The starting design was a 68-residue minibinder that lay against the probable fimbrial chaperone EcpB of Escherichia coli.

Target sequence: LDVGDISSFMNSDSSTLSKTIKNSTDSGRLINIRLERLSSPLDDGQVISMDKPDELLLTPASLLLPAQASEVIRFFYKGPADEKERYYRIVWFDQALSDAQRDNANRSAVATASARIGTILVVAPRQANYHFQYANGSLTNTGNATLRILAYGPCLKAANGKECKENYYLMPGKSRRFTRVDTADNKGRVALWQGDKFIPVK

Starting sequence: QILDREDLERFLEYFAGYEEYRLPLDEDNPDEDYARIRVEGDTLEILAFNFEITIEDIYEIMRSVVYQ

A model of the two together, with the target as the first chain:
Amino acid sequence: LDVGDISSFMNSDSSTLSKTIKNSTDSGRLINIRLERLSSPLDDGQVISMDKPDELLLTPASLLLPAQASEVIRFFYKGPADEKERYYRIVWFDQALSDAQRDNANRSAVATASARIGTILVVAPRQANYHFQYANGSLTNTGNATLRILAYGPCLKAANGKECKENYYLMPGKSRRFTRVDTADNKGRVALWQGDKFIPVK
Amino acid sequence: QILDREDLERFLEYFAGYEEYRLPLDEDNPDEDYARIRVEGDTLEILAFNFEITIEDIYEIMRSVVYQ
């Protein structure tokens, strides 16, 4: 099952998100999709309760996906209109339908195997407050919404003018230094995205 | 390449040997850019919070580790 990007973002000004998924195999797949709210998408994150029922919904939550077929999964945010950024794990359960068609019924241990793939969905605050500081080669997120930060230009560890690019998510309250791009060089550039808005920093 | 049944079997076998496997997504930033991989029973869990990476990119890196 191809679910595309491992991390997805719903901007502050949108209450919906669509993801196209594809069964790139030669057999039918049964897909079940669940949502879990996370306290954080990082190592210390835990599954937590949603603030209210139906805070984040999806459709379809269960589908049969034929070989090479694609389908659109739609997500709807109906939670509080507050200053909180919310994090969710999309749990994709991907099961084969047609293993019996291969006439290999004695593969019972393999036939019970399943994939549970977790991807991240971020819902930006409904009341976003984007702020950052850049000083001494360090970017700090002082706002309430995750920034997509990037650097591009000459590599720190490459000879002959090799160009590098690096990209990170920078959660509220976090700081990050770039480690591959020479951001002190006159040709080094630092920028970020606030939702869909591109902001040159250096 | 997509994750097929043989890959899933090999991944379950390989990663079951670890409590949690940190799969580097960027060799220059392995402590900041990795996927967390765990096996619980017959279920493979893959978690990452990463810009511009797809699940297919993760599968390809996993194949490079498992099949060498």

The binder's third strand paired with the target strand running from Ser114 to Gly118, and its Ile53 and Ile55 made backbone hydrogen bonds with target Ile6 and Gly4. Between these segments, binder Phe49 sat among target Ser7, Phe9, Pro41, Ile120, Val122, Tyr169 and Met171. All structures and effects on binding were computed from predicted complexes, not measured. Each round applied swaps to the best design so far, called the parent.

Round 1 put valine in place of Ile2, which touched target Ser24 and Thr25, and asparagine in place of Asp42, whose backbone bonded to target Ser114. In the model, the variant looked like neither a better nor a worse binder than the parent. Both positions kept their contacts, probably because valine resembles isoleucine and the backbone bond needed no particular side chain.

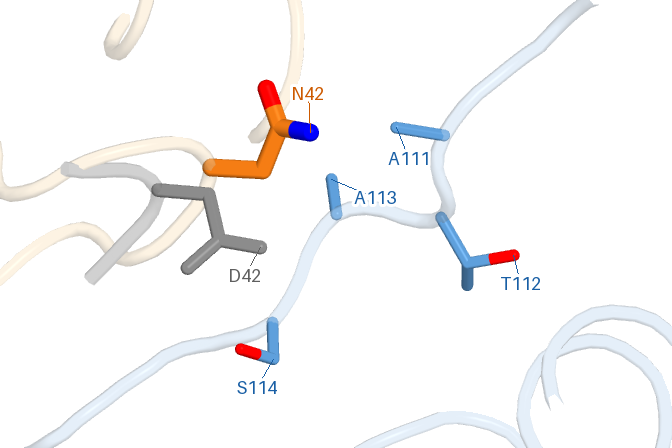
Asparagine (orange) in place of Asp42 (gray), near target Ala113 and Ser114 (blue). Here and below, any dashes link polar atoms that lie close in one sampled model; the text follows the consensus of the predictions, so the two can differ.

Round 2 put histidine in place of Ile2, phenylalanine in place of Leu12, leucine in place of Phe51 and isoleucine in place of Tyr59. Phe51 had rested on target Arg148, Asn167 and Tyr169, while Leu12 and Tyr59 only grazed the target. Our calculations indicated that the swaps disfavored complex formation. Leu51 kept those partners, but His2 lost target Thr25 and Ile59 made no lasting contact. No single swap could be blamed.

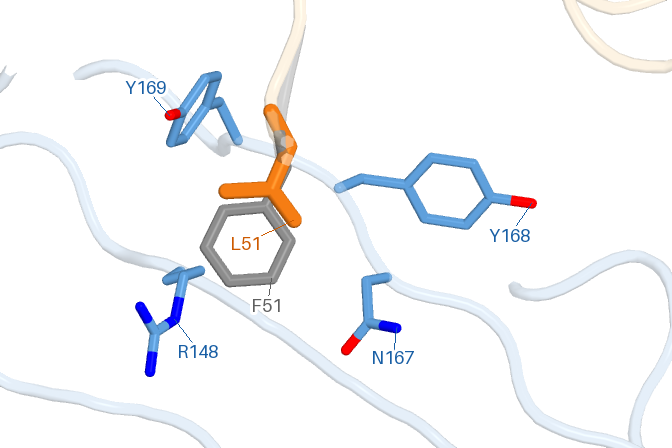
Leucine in place of Phe51, near target Arg148, Asn167 and Tyr169.

Round 3 put asparagine in place of Ile46, glutamine in place of Leu47, isoleucine in place of Phe49 and phenylalanine in place of Tyr59. Ile46 had paired with target Gly118, and Leu47 had touched target Arg89 and Gly118. The predicted effect on binding was severely detrimental. The binder could not be placed reliably, perhaps because the third strand had lost too much hydrophobic surface.

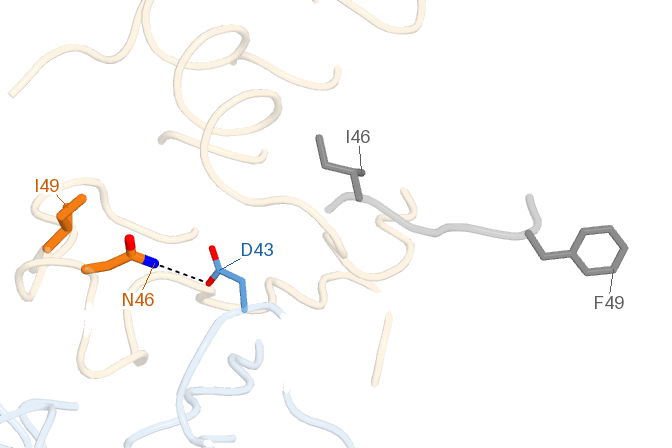
Isoleucine in place of Phe49 and asparagine in place of Ile46, with target Asp43 and the parent overlaid on the new pose.

Round 4 put glutamine in place of Thr43, which leaned on target Arg116, and isoleucine in place of Phe49. The modelled hold on the target became looser. Gln43 kept its partner, but Ile49 reached only target Pro41 and Ile120, suggesting that a branched side chain could not cover the surface the ring had.

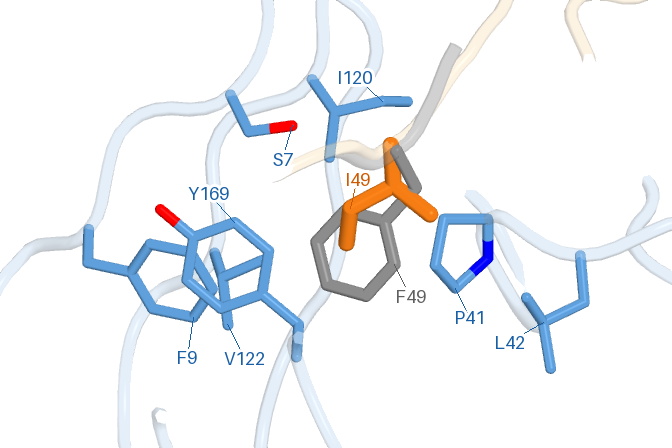
Isoleucine in place of Phe49, with target Phe9, Pro41, Ile120 and Tyr169.

Round 5 put tyrosine in place of Glu45, which formed a salt bridge with target Arg116, and tryptophan in place of Ile53, which lay against target Ile6. The expected effect was weaker binding. Tyr45 touched target Arg89 instead, and Trp53 kept only its backbone bond. Either the lost charge pair or the lost packing may have been responsible.

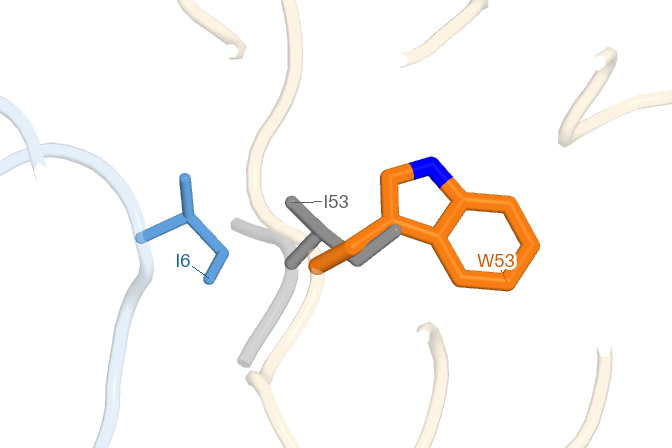
Tryptophan in place of Ile53, beside target Ile6.

Round 6 put asparagine in place of Asp42, next to target Ser114, and isoleucine in place of Leu47, next to target Arg89 and Gly118. Variant and parent were predicted to bind about equally. Both conservative swaps preserved those contacts, which probably explained the tie, and Asn42 also touched target Ala113.

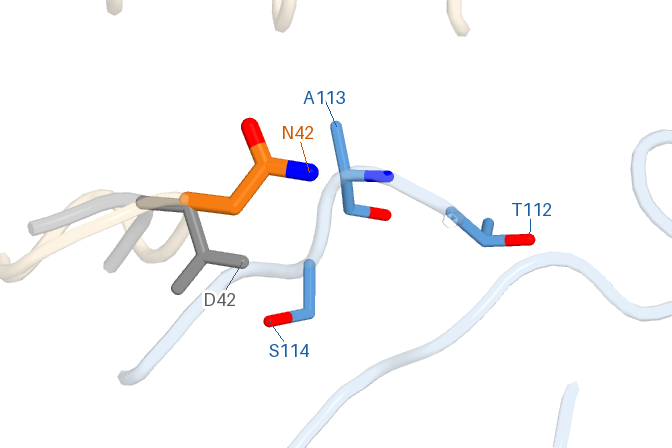
Asparagine in place of Asp42, near target Thr112, Ala113 and Ser114.

Round 7 put glutamate in place of Asp28, a loop residue touching target Arg180, and valine in place of Arg36, which formed a salt bridge with target Asp43. In the model, the variant looked like a far better binder, and it became the parent. Glu28 added a salt bridge to target Lys157, Val36 left the interface, and binder Ala48 gained a backbone bond with target Gly118. Glutamate's longer reach or valine's preference for strands may have helped, but neither was tested alone.

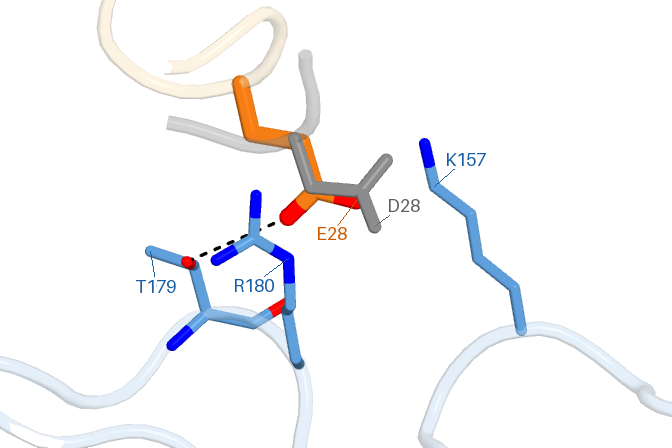
Glutamate in place of Asp28, with target Lys157, Thr179 and Arg180.

Round 8 put lysine in place of Asn29, phenylalanine in place of Leu44, tyrosine in place of Ile55 and histidine in place of Glu56. Asn29 had skimmed the target, Leu44 had paired with target Ser114 and Arg116, Ile55 had covered target Asp2, Val3 and Ile6, and Glu56 had adjoined target Asp2. Our calculations indicated that the swaps strongly disfavored complex formation. No dependable pose emerged, possibly because the new rings crowded the paired backbones.

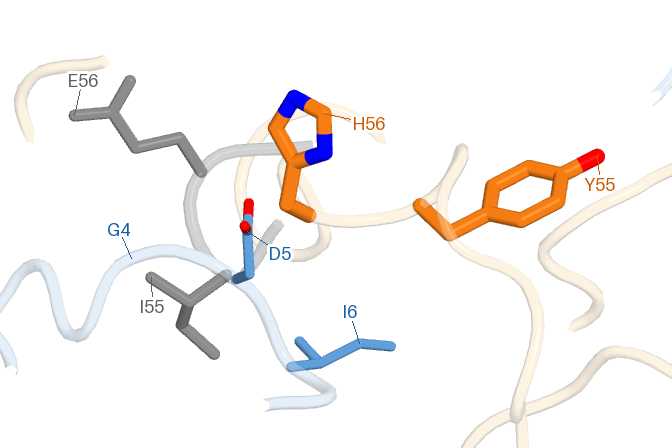
Tyrosine in place of Ile55 and histidine in place of Glu56, with target Gly4 to Ile6 and the parent overlaid on the new pose.

Round 9 put glutamate in place of Tyr34, which hydrogen-bonded to target Asp43, and isoleucine in place of Phe49, which now lay on target Leu42 and Asp43. The computed effect on binding was strongly detrimental. Glu34 brought a negative charge near that aspartate, Ile49 touched only the leucine, and several salt bridges elsewhere disappeared. Repulsion plausibly compounded the loss of the ring.

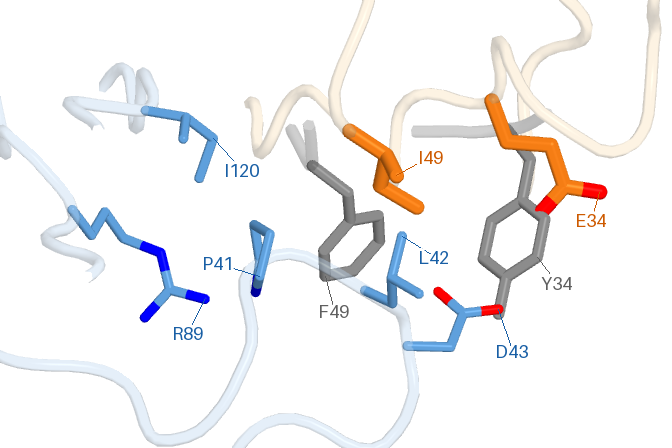
Isoleucine in place of Phe49 and glutamate in place of Tyr34, near target Leu42 and Asp43.

Round 10 put valine in place of Ile2, which touched target Ser24, and isoleucine in place of Leu12, which had no stable target contact. The predicted hold became much looser. Val2 kept its partner and Ile12 reached target Ala113, but binder Ile46 lost its backbone bond with target Arg116. Valine had been tolerated in round 1, so suspicion fell on Ile12, whose branching suits a helix less well.

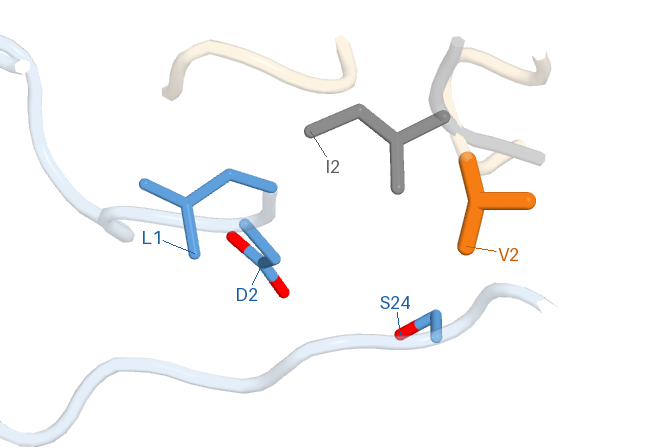
Valine in place of Ile2, with target Leu1, Asp2 and Ser24.

Round 11 put glutamine in place of Arg5, aspartate in place of Glu40, glycine in place of Asn50 and valine in place of Ile58. Arg5 had sat near target Arg102, Glu40 had paired with target Arg116, Asn50 had contacted target Ser7, Pro41, Ile120 and Tyr169, and Ile58 had touched target Ile6. The expected effect was stronger binding, and all four swaps were carried forward. Gln5 hydrogen-bonded to target Arg29 and Ala113, Asp40 kept the salt bridge, Gly50 bonded to target Ser7, and Val58 made only faint contact. Relief of charge repulsion and a more pliable loop were both plausible contributors.

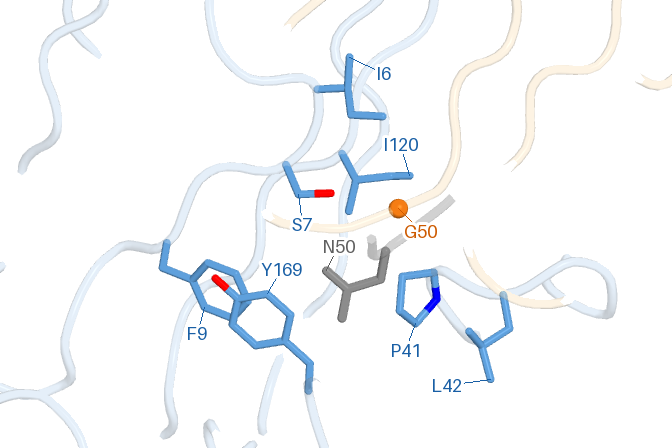
Glycine in place of Asn50, with target Ser7, Pro41, Ile120 and Tyr169.

Round 12 put leucine in place of Asp7, which lay off the interface, and phenylalanine in place of Tyr34, which bonded to the backbone of target Asp43. Set against the parent, the variant was predicted to bind more tightly, and it became the new parent. Leu7 stayed off the interface, Phe34 rested on target Leu42 and Asp43, and binder Phe49 reached target Tyr169. Nonpolar packing may have outweighed the lost hydrogen bond, although Leu7 could have helped by stabilizing its helix.

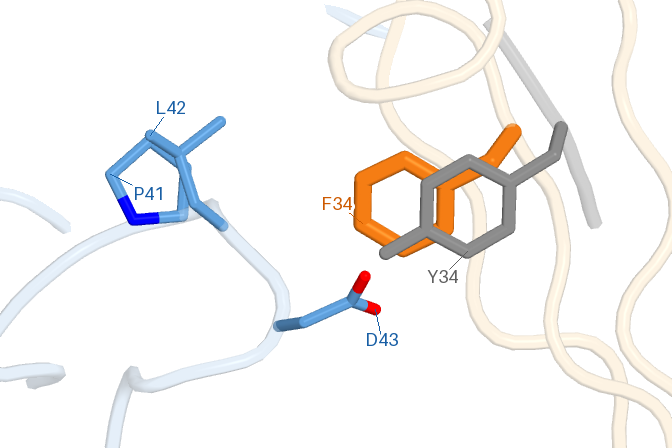
Phenylalanine in place of Tyr34, beside target Pro41, Leu42 and Asp43.

Round 13 put glutamine in place of both Asp31, which brushed target Leu42, and Glu45, which formed a salt bridge with target Arg116. The modelled variant looked like neither a better nor a worse binder. Gln31 made no lasting contact, while Gln45 lay against the arginine, perhaps offsetting the lost charge pair.

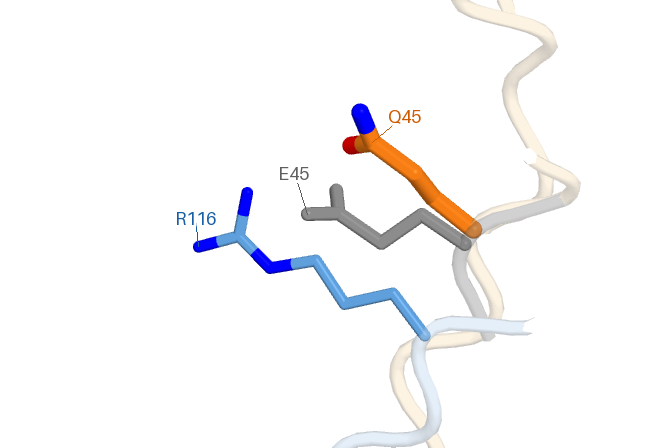
Glutamine in place of Glu45, beside target Arg116.

Round 14 put asparagine in place of Asp42, still paired with target Ser114, and histidine in place of Phe49, which touched target Ser7, Pro41, Leu42, Ile120 and Tyr169. Our calculations indicated that the swaps disfavored complex formation. Asn42 kept its bond, but His49 made only glancing contacts. Since Asn42 had twice been tolerated, the smaller, more polar ring was the likely cause.

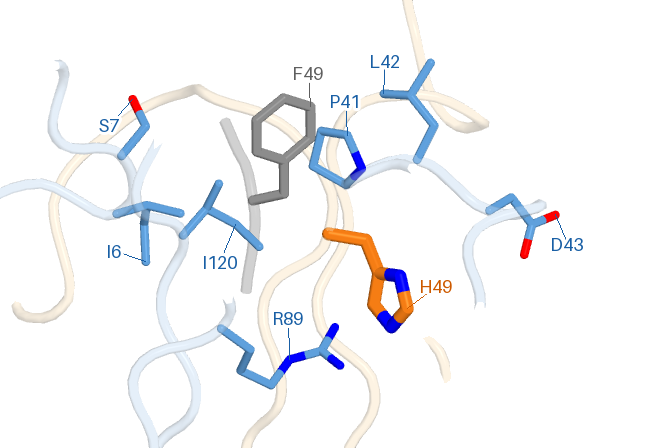
Histidine in place of Phe49, with target Pro41, Leu42, Asp43 and Arg89.

Round 15 put tryptophan in place of Asp31, tyrosine in place of Leu47, isoleucine in place of Phe51 and arginine in place of Glu56. Their respective target neighbors had been Leu42, Arg89, the patch around Tyr169, and Asp2. The predicted effect on binding was neutral. Trp31 found no partner, Tyr47 and Ile51 kept theirs and added target Gly118 and Phe9 respectively, and Arg56 formed a salt bridge with target Asp2. Losses elsewhere, including contacts with target Leu42, may have cancelled these gains.

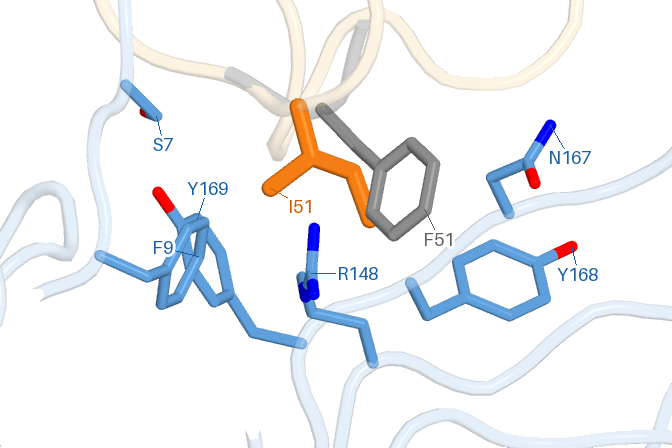
Isoleucine in place of Phe51, with target Phe9, Arg148 and Tyr169.

Round 16 put valine in place of Ile2, beside target Ser24, and phenylalanine in place of Ile53, beside target Ile6. The computed hold was neither tighter nor looser. Val2 added target Thr25, and Phe53 kept both backbone bond and packing, suggesting that it fitted more easily than tryptophan had.

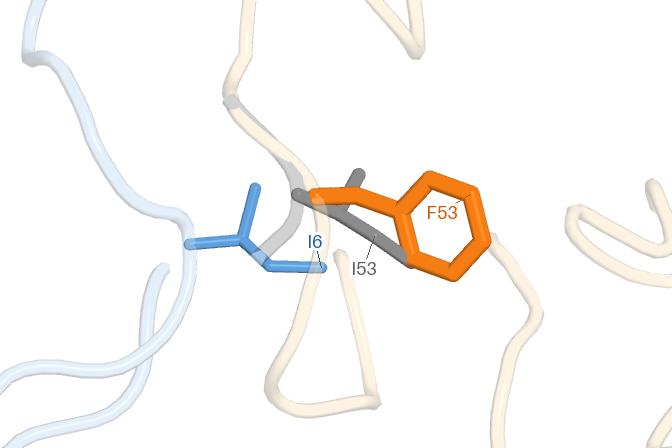
Phenylalanine in place of Ile53, beside target Ile6.

Round 17 put arginine in place of Gln5, tyrosine in place of Phe34, glutamate in place of Asp40 and valine in place of Ala48. The first three had contacted target Arg29, Leu42 and Arg116 respectively, and Ala48 had engaged target Ile6 and Gly118. The expected effect was much weaker binding. The pose shifted, Arg5 lacked glutamine's hydrogen bonds and Tyr34 lost target Leu42, although Glu40 and Val48 kept their partners. The three returns to starting residues, extra bulk at position 48, or both may have been responsible.

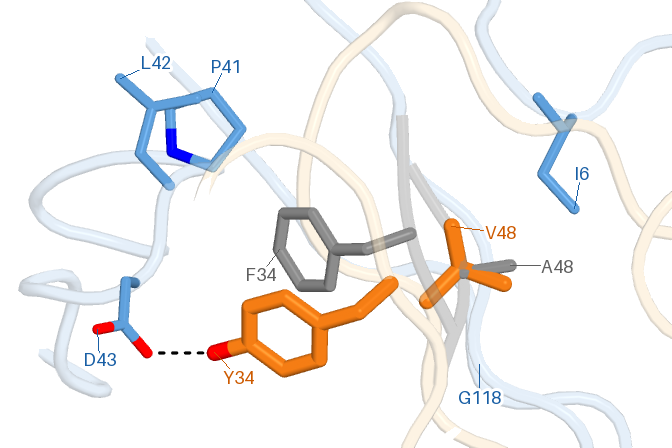
Valine in place of Ala48 and tyrosine in place of Phe34, with target Ile6, Asp43 and Gly118.

The best design overall came from round 12. Its interface was modelled with confidence, and it was predicted to bind far better than the start.

Final sequence: QILDQELLERFLEYFAGYEEYRLPLDEENPDEDFAVIRVDGDTLEILAFGFEITIEDVYEIMRSVVYQ

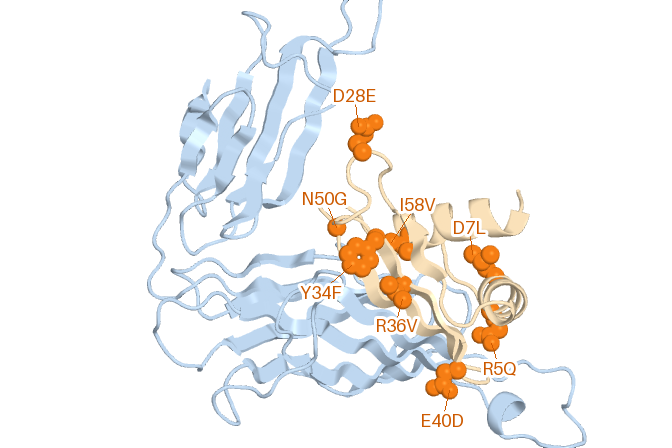
The final complex, with the target pale blue, the binder pale orange and side chains that differ from the start as orange spheres.

The predictions favored a binder whose residues 42 to 48 paired with target Ser114 to Gly118, and whose Ile53 and Ile55 lay along the target's N-terminal segment. Phenylalanine was preferred at binder position 49, against target Pro41, Ile120 and Tyr169, and every variant replacing it fared worse. Binder positions 47, 51 and 53 accepted some other hydrophobic or aromatic side chains, and positions 42 and 45 accepted amides. Glu28 with Val36, Gln5 with Asp40, Gly50 and Val58, and Phe34 with Leu7 were favored as groups. Together they placed an acid near target Arg180, a neutral hydrogen-bonding group near target Arg29 and a nonpolar ring on target Leu42. On the evidence of combined swaps, the binder features to avoid were an acid at 34, polar residues at 46 and 47 together, tryptophan at 53, isoleucine at 12 and added bulk at 44, 48 and 55.